Researcher: The target is small ribosomal subunit protein uS17c, and the binder is an antibody Fv, numbered sequentially along each chain.

Target: MRQNFVGMVVSNAMEKTVKVKVIRQKLHPIVLKTMKTHKNYLAHDENQLCALGDVVRIEACRPLSKHKKFSVAEIVQSKKV

Starting design: VH: QVQLQESGPGLVAPSQSLSITCTVSGFSLTIYDVNWVRQPPGKGLEWLGMIYFDGDTRYNSALKSRLSISKDNSKSQVFLKMNSLHTDDTARYYCARINSSKGAYWGQGTTLTVSS VL: DIVLTQSPASLSASVGETVTITCRASGNVDNRLAWYQQKQGKSPQLLVYYGKFLNDGVPSRFSGSGSGTQYSLKINSLQPEDFGSYYCQHIYGSPYTFGGGTKLEIK

How does it sit?

Modeller: Every structure and binding outcome here is computed, not measured. I mark binder residues VH or VL; unmarked residues are the target's.

The Fv covers the strand from Glu74 to Ser78 and the following loop. VH Tyr32, VH Arg97 and VH Asn99 make polar contacts with Glu74, while VH Asp54 and VH Asp56 form salt bridges with Lys80. VH Ile31 and VH Phe53 rest against Val6 and Val55, and the VL loops reach Leu49, Asp54 and Ser78.

Researcher: With that as the reference, what do VH p.Asp33Glu and VL p.Tyr50Trp do together?

Modeller: Predicted binding is essentially unchanged, so the reference stays. In CDR-H1, VH Glu33 packs against Gln77, which the shorter aspartate only grazes. In CDR-L2, VL Trp50 keeps the Leu49 packing and reaches Ile75, but loses tyrosine's hydrogen bond to the Leu49 backbone. Losses at VH Tyr32 and VH Asn99 may also offset the gains.

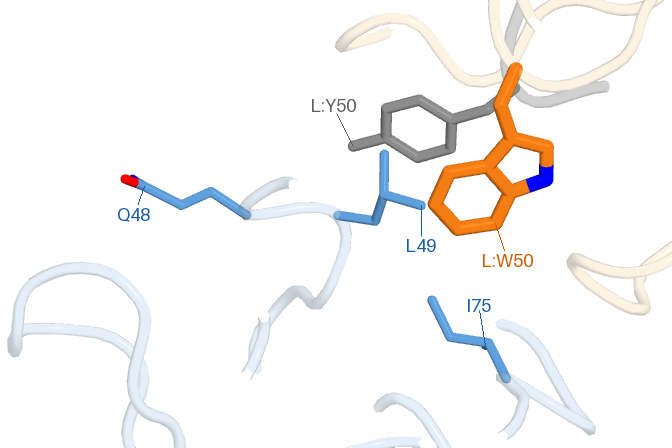
VL p.Tyr50Trp near target Leu49 and Ile75, with the old side chain gray, the new one orange and target residues blue. Each close-up shows one of several predicted models, with close polar atoms joined by dashes; only those that persist from model to model count as bonds in the text.

Researcher: What about VH p.Ser101Leu in CDR-H3?

Modeller: It is predicted to impair binding. Serine lies against Glu74 and hydrogen-bonds to the Ile75 backbone. Losing its hydroxyl may matter in this background, but the variant has no reliable pose to confirm that.

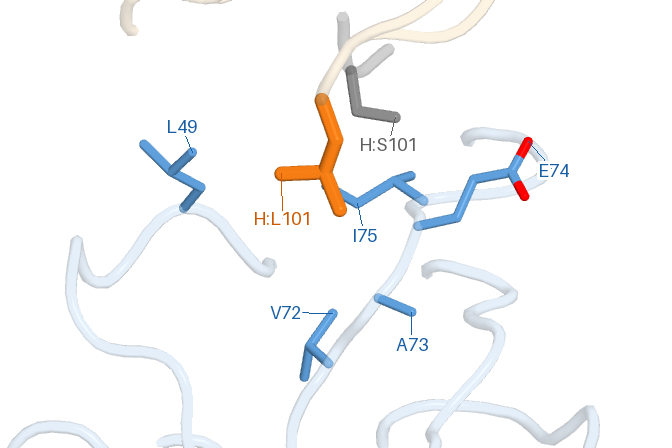
VH p.Ser101Leu with target Leu49, Glu74 and Ile75.

Researcher: And VH p.Ile31Asp in CDR-H1?

Modeller: The modelled interface deteriorates sharply. Isoleucine covers Val6, and a charged carboxylate probably suits that hydrophobic surface poorly. The variant cannot be placed with confidence.

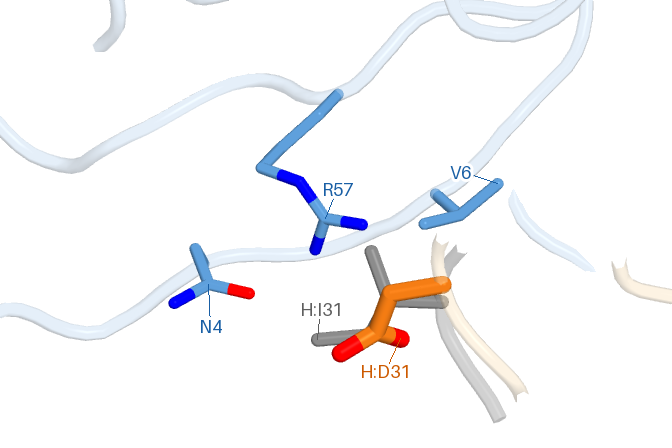
VH p.Ile31Asp with target Asn4, Val6 and Arg57.

Researcher: How does VH p.Tyr32Glu fare with VL p.Ile91Phe?

Modeller: The pair is predicted to impair binding severely, and its pose is uncertain. In the reference, VH Tyr32 hydrogen-bonds to Arg57 and Glu74, and the backbone of VL Ile91, in CDR-L3, bonds to Ser78. Glutamate could repel Glu74 and phenylalanine could crowd its loop, but their effects cannot be separated.

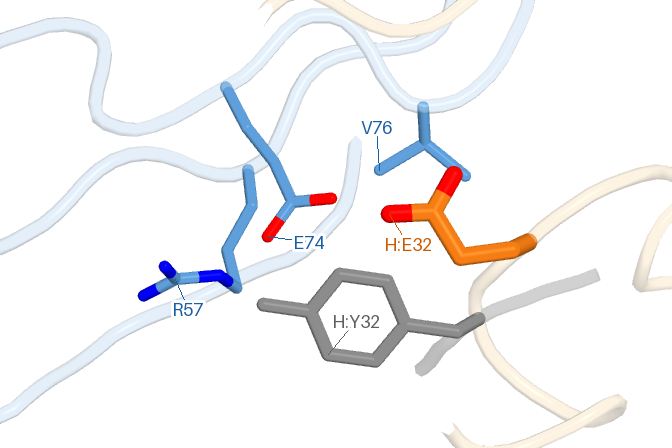
VH p.Tyr32Glu with target Arg57, Glu74 and Val76.

Researcher: What does VH p.Asp33Gly do?

Modeller: It is predicted to improve binding and becomes the reference. Aspartate only brushes Val76 and Gln77, whereas glycine's backbone hydrogen-bonds to Gln77. Removing the side chain plausibly lets the main chain approach. The gain comes despite lost contacts, including the salt bridge from VH Arg97 to Glu74.

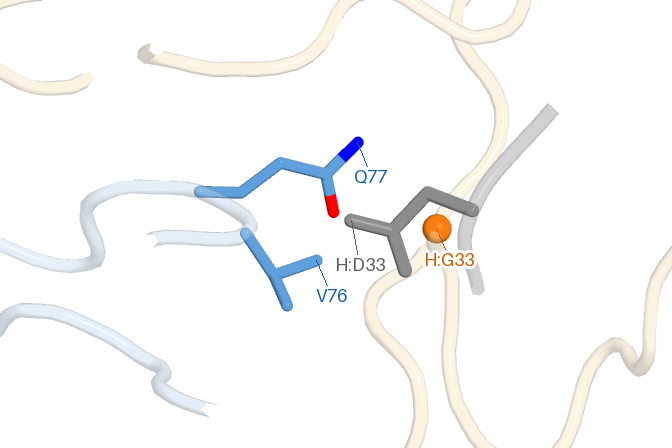
VH p.Asp33Gly with target Val76 and Gln77.

Researcher: And VH p.Gly33Arg at the same position?

Modeller: The modelled interface deteriorates greatly. No dependable pose emerges, but arginine's bulk may block the close approach that lets glycine bond to Gln77.

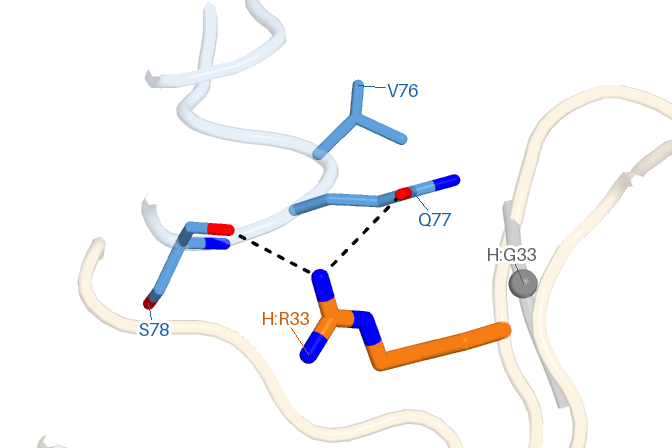
VH p.Gly33Arg with target Val76, Gln77 and Ser78.

Researcher: What about VH p.Phe53Trp in CDR-H2?

Modeller: Predicted binding holds about level, and the replacement is not kept. The larger ring retains Val55 and adds packing against Gln77 and Lys80. Other contacts rearrange, with VH Ser100 taking over the Glu74 bond from VH Asn99, for no net benefit.

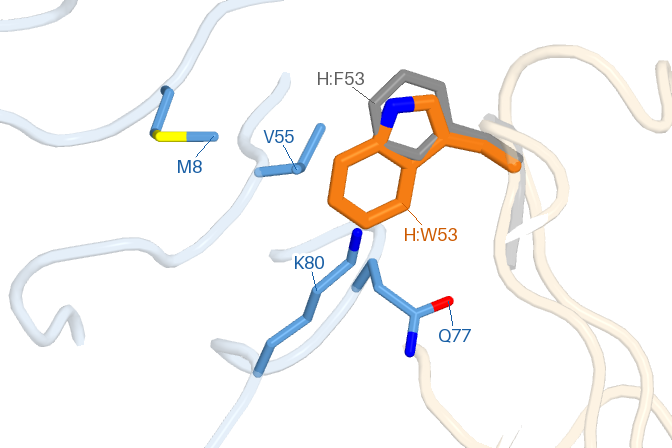
VH p.Phe53Trp with target Val55, Gln77 and Lys80, the old binder laid onto the new pose.

Researcher: Suppose VH p.Phe53Trp comes with VH p.Asn99Ser.

Modeller: That variant is predicted to impair binding. Tryptophan now touches only Val55. In CDR-H3, VH Ser99 packs against Val76 but lacks asparagine's Glu74 bond, and VH Gly33 loses its Gln77 bond. Since tryptophan alone is neutral, the shorter serine, or its combination with tryptophan, seems responsible.

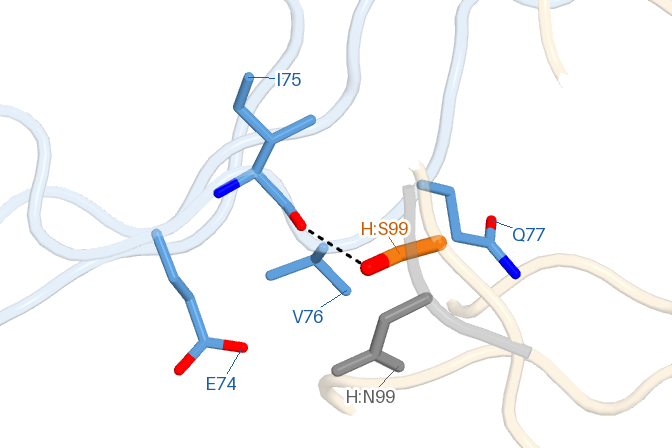
VH p.Asn99Ser with target Glu74 through Gln77.

Researcher: How about VL p.Gly93Thr in CDR-L3?

Modeller: The modelled interface deteriorates. Neither residue touches the target consistently, so contacts do not explain this. The loop may need glycine's backbone freedom.

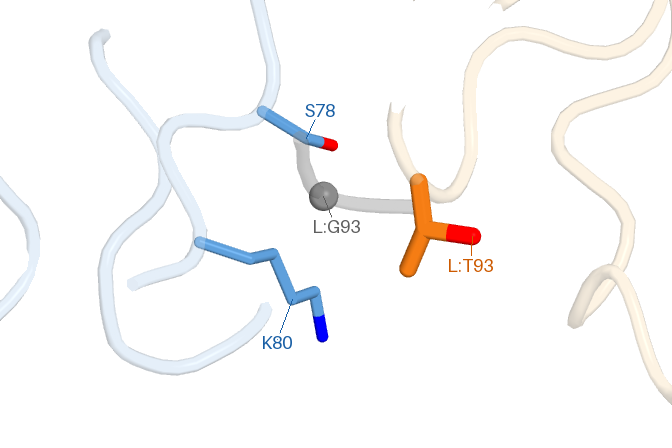
VL p.Gly93Thr with target Ser78 and Lys80.

Researcher: And VH p.Asp54Leu in CDR-H2?

Modeller: It is predicted to impair binding strongly. In the current reference this aspartate has no steady target contact, and leucine gains none. However, VH Gly33 and VH Asn99 lose their bonds to Gln77 and Glu74, suggesting an indirect effect. Removing negative charge near Lys79 might contribute.

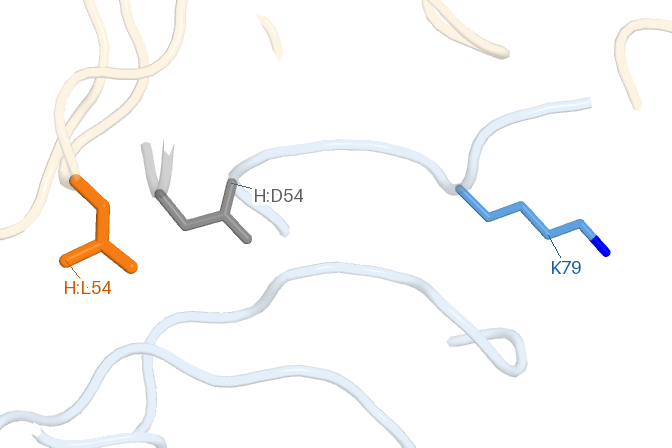
VH p.Asp54Leu with target Lys79.

Researcher: What happens with VH p.Tyr32Lys?

Modeller: The modelled interface deteriorates severely, leaving no trustworthy pose. Tyrosine hydrogen-bonds to Glu74 and lies against both Glu74 and Val76. Lysine offers a complementary charge, but apparently that cannot substitute for a broad ring with a hydroxyl.

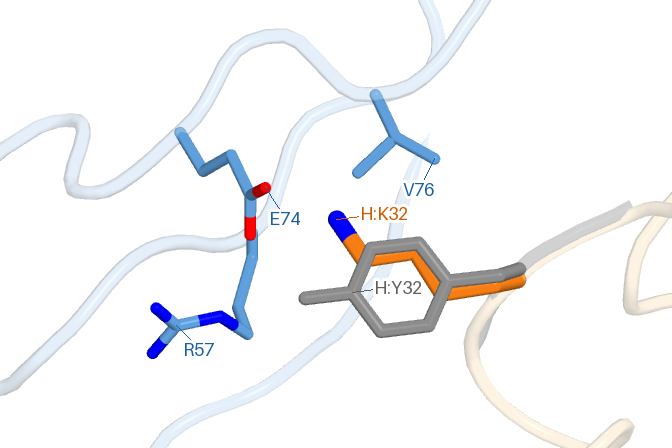
VH p.Tyr32Lys with target Arg57, Glu74 and Val76, the variant laid onto the earlier design's pose.

Researcher: What of VH p.Gly33Asp with VH p.Asn99Thr?

Modeller: Together they are predicted to impair binding. VH Asp33 packs against Gln77 without glycine's backbone bond. VH Thr99 trades the Glu74 bond for one to the Ile75 backbone, plus packing against Ile75 and Val76. The original bonds seem more valuable, though neither replacement can be blamed alone.

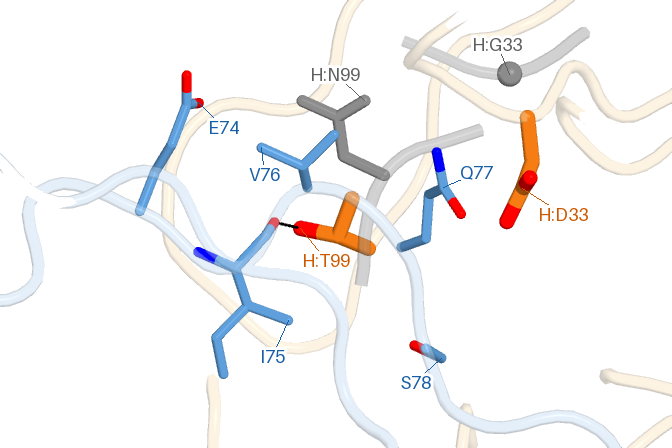
VH p.Asn99Thr and VH p.Gly33Asp with target Glu74 through Ser78.

Researcher: And VH p.Gly33Asn with VH p.Ile98Ala?

Modeller: Here the modelled interface deteriorates too. VH Asn33 only skims Val76 and Gln77, losing the backbone bond. In CDR-H3, alanine gives up isoleucine's light touch on those residues, and neighbouring VH Asn99 releases Glu74. Either replacement could contribute.

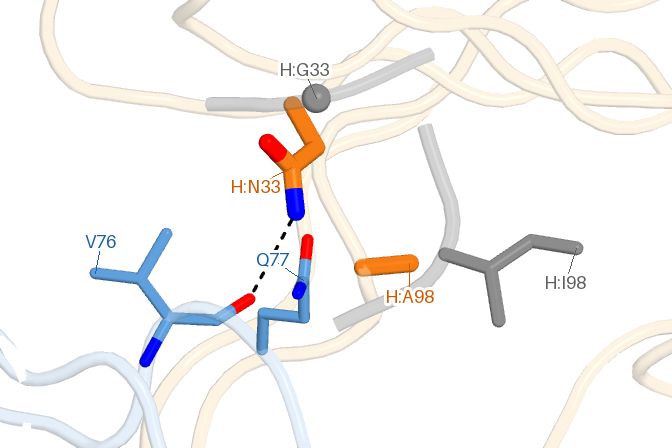
VH p.Gly33Asn and VH p.Ile98Ala with target Val76 and Gln77.

Researcher: What does VL p.Phe53Val do in CDR-L2?

Modeller: The modelled interface improves, making this variant the reference. Although the phenylalanine meets Asn47 and Leu49 in the starting design, it has no persistent contact by this stage. Nor does the smaller valine, so contacts leave the gain unexplained.

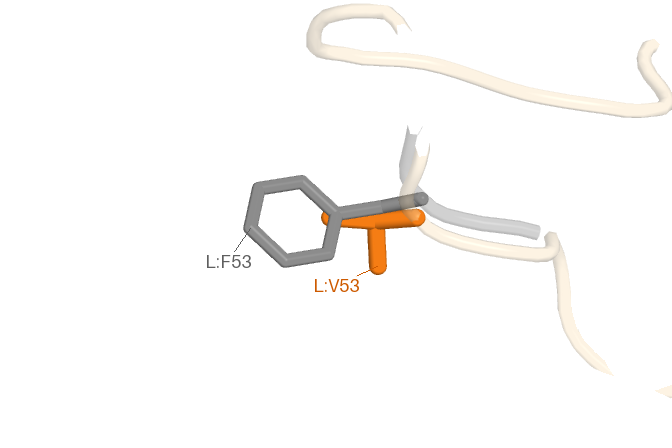
VL p.Phe53Val, with no target residue close enough to draw.

Researcher: How does VH p.Tyr52Glu fare in CDR-H2?

Modeller: This replacement is predicted to impair binding. Tyrosine lies along Gln77, Ser78 and Lys79 and hydrogen-bonds to the Ser78 backbone. Glutamate scarcely reaches Gln77, suggesting that the ring's coverage matters more here than a charge opposite to the nearby lysines.

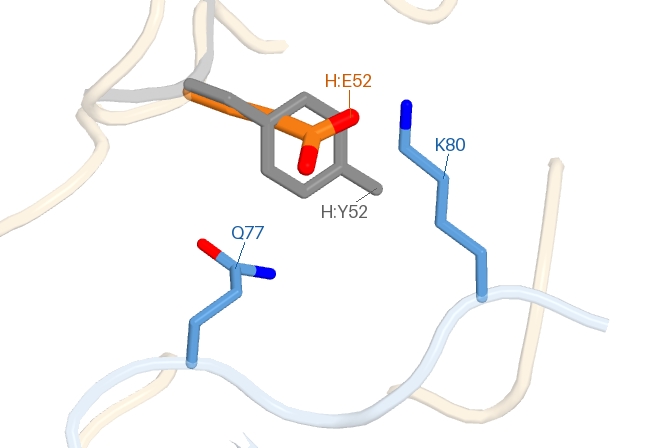
VH p.Tyr52Glu with target Gln77 and Lys80, the old binder laid onto the new pose.

Researcher: What about VH p.Asn35Phe with VH p.Ser101Leu?

Modeller: The pair is predicted to improve binding, and both enter the reference. VH Leu101 exchanges serine's hydrogen bonds with Ile75 for hydrophobic packing across Leu49 and Ile75. In CDR-H1, VH Phe35 only grazes Gln77, as asparagine does. Leucine alone fares worse in the starting design, so its value probably depends on VH Phe35, the replacements already kept, or both.

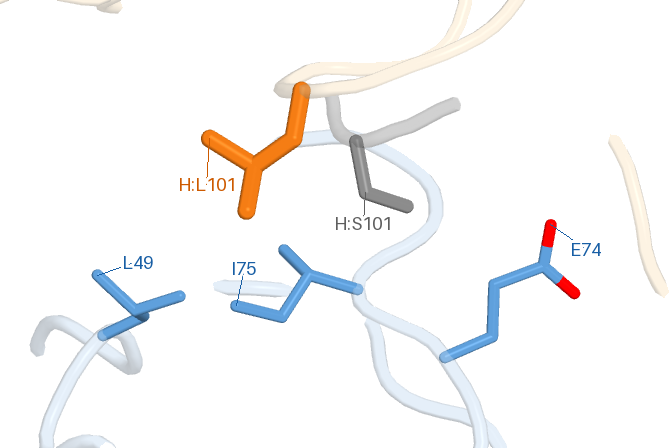
VH p.Ser101Leu with target Leu49, Glu74 and Ile75.

Researcher: And VL p.Ser94Phe in CDR-L3?

Modeller: The modelled interface deteriorates markedly. Serine shares a main-chain hydrogen bond with Lys80, whereas phenylalanine makes no lasting contact. VH Ser100 also loses its backbone bond with Val76, so the bulky ring may shift how the Fv sits along the strand.

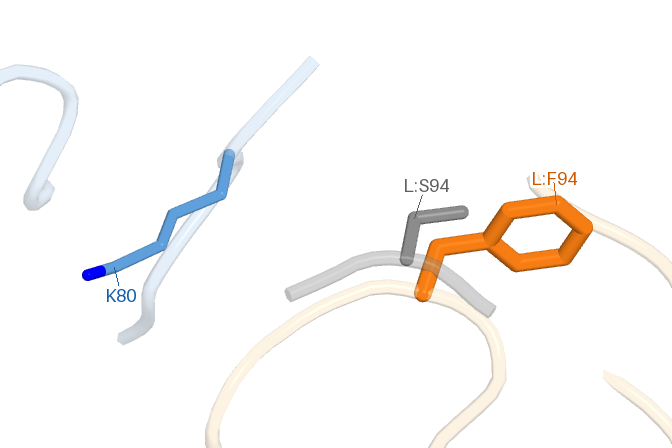
VL p.Ser94Phe with target Lys80.

Researcher: What does VH p.Ser100Gly do in CDR-H3?

Modeller: It is predicted to impair binding greatly. Glycine keeps the backbone pairing with Val76 and extends it to Ile75, but serine's bond to the Ser78 backbone disappears, as does that between VL Ser94 and Lys80. The hydroxyl likely anchors the loop, and glycine may also loosen it.

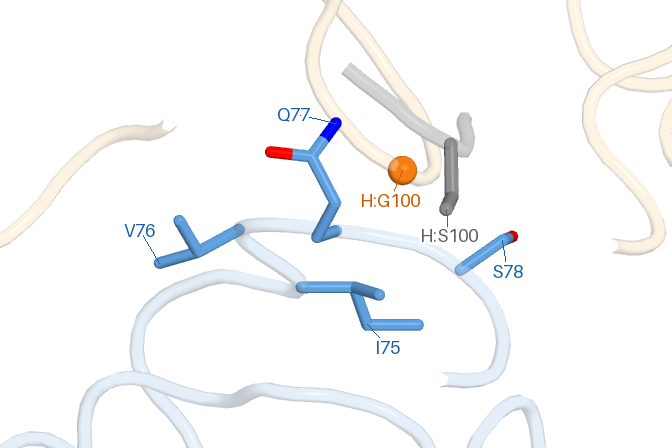
VH p.Ser100Gly with target Ile75 through Ser78.

Researcher: Which design comes out best overall?

Modeller: The one carrying VH p.Asp33Gly, VH p.Asn35Phe, VH p.Ser101Leu and VL p.Phe53Val. Its interface is confidently modelled, and its predicted binding is far better than the starting design's.

Final design: VH: QVQLQESGPGLVAPSQSLSITCTVSGFSLTIYGVFWVRQPPGKGLEWLGMIYFDGDTRYNSALKSRLSISKDNSKSQVFLKMNSLHTDDTARYYCARINSLKGAYWGQGTTLTVSS VL: DIVLTQSPASLSASVGETVTITCRASGNVDNRLAWYQQKQGKSPQLLVYYGKVLNDGVPSRFSGSGSGTQYSLKINSLQPEDFGSYYCQHIYGSPYTFGGGTKLEIK

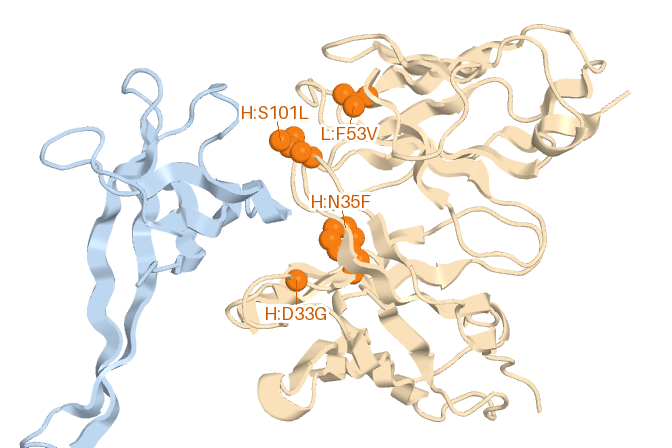
The whole final complex, with the target pale blue, the binder pale orange and side chains that differ from the start as orange spheres.

Researcher: So what does this target want from a binder?

Modeller: The predictions favor close hydrogen bonding from Glu74 to Lys80, with hydrophobic packing alongside. That means VH Tyr32 and VH Asn99 at Glu74, VH Gly33 offering its backbone to Gln77, and the small VH Ser100 and VL Ser94 meeting the target's main chain. Aromatic VH Tyr52 covers Ser78 and Lys79, and in the final model acidic VH Asp54 and VH Asp56 pair with Lys79.

For packing, they favor VH Ile31 on Val6, an aromatic ring at VH position 53 on Val55, and VH Leu101 on Leu49 and Ile75, this last only in company with the other retained replacements.

They argue against charges at VH positions 31, 32 and 52, anything larger than glycine at VH 33, leucine at VH 54, added bulk at VL 93 or 94, and removing the hydroxyl of VH Ser100.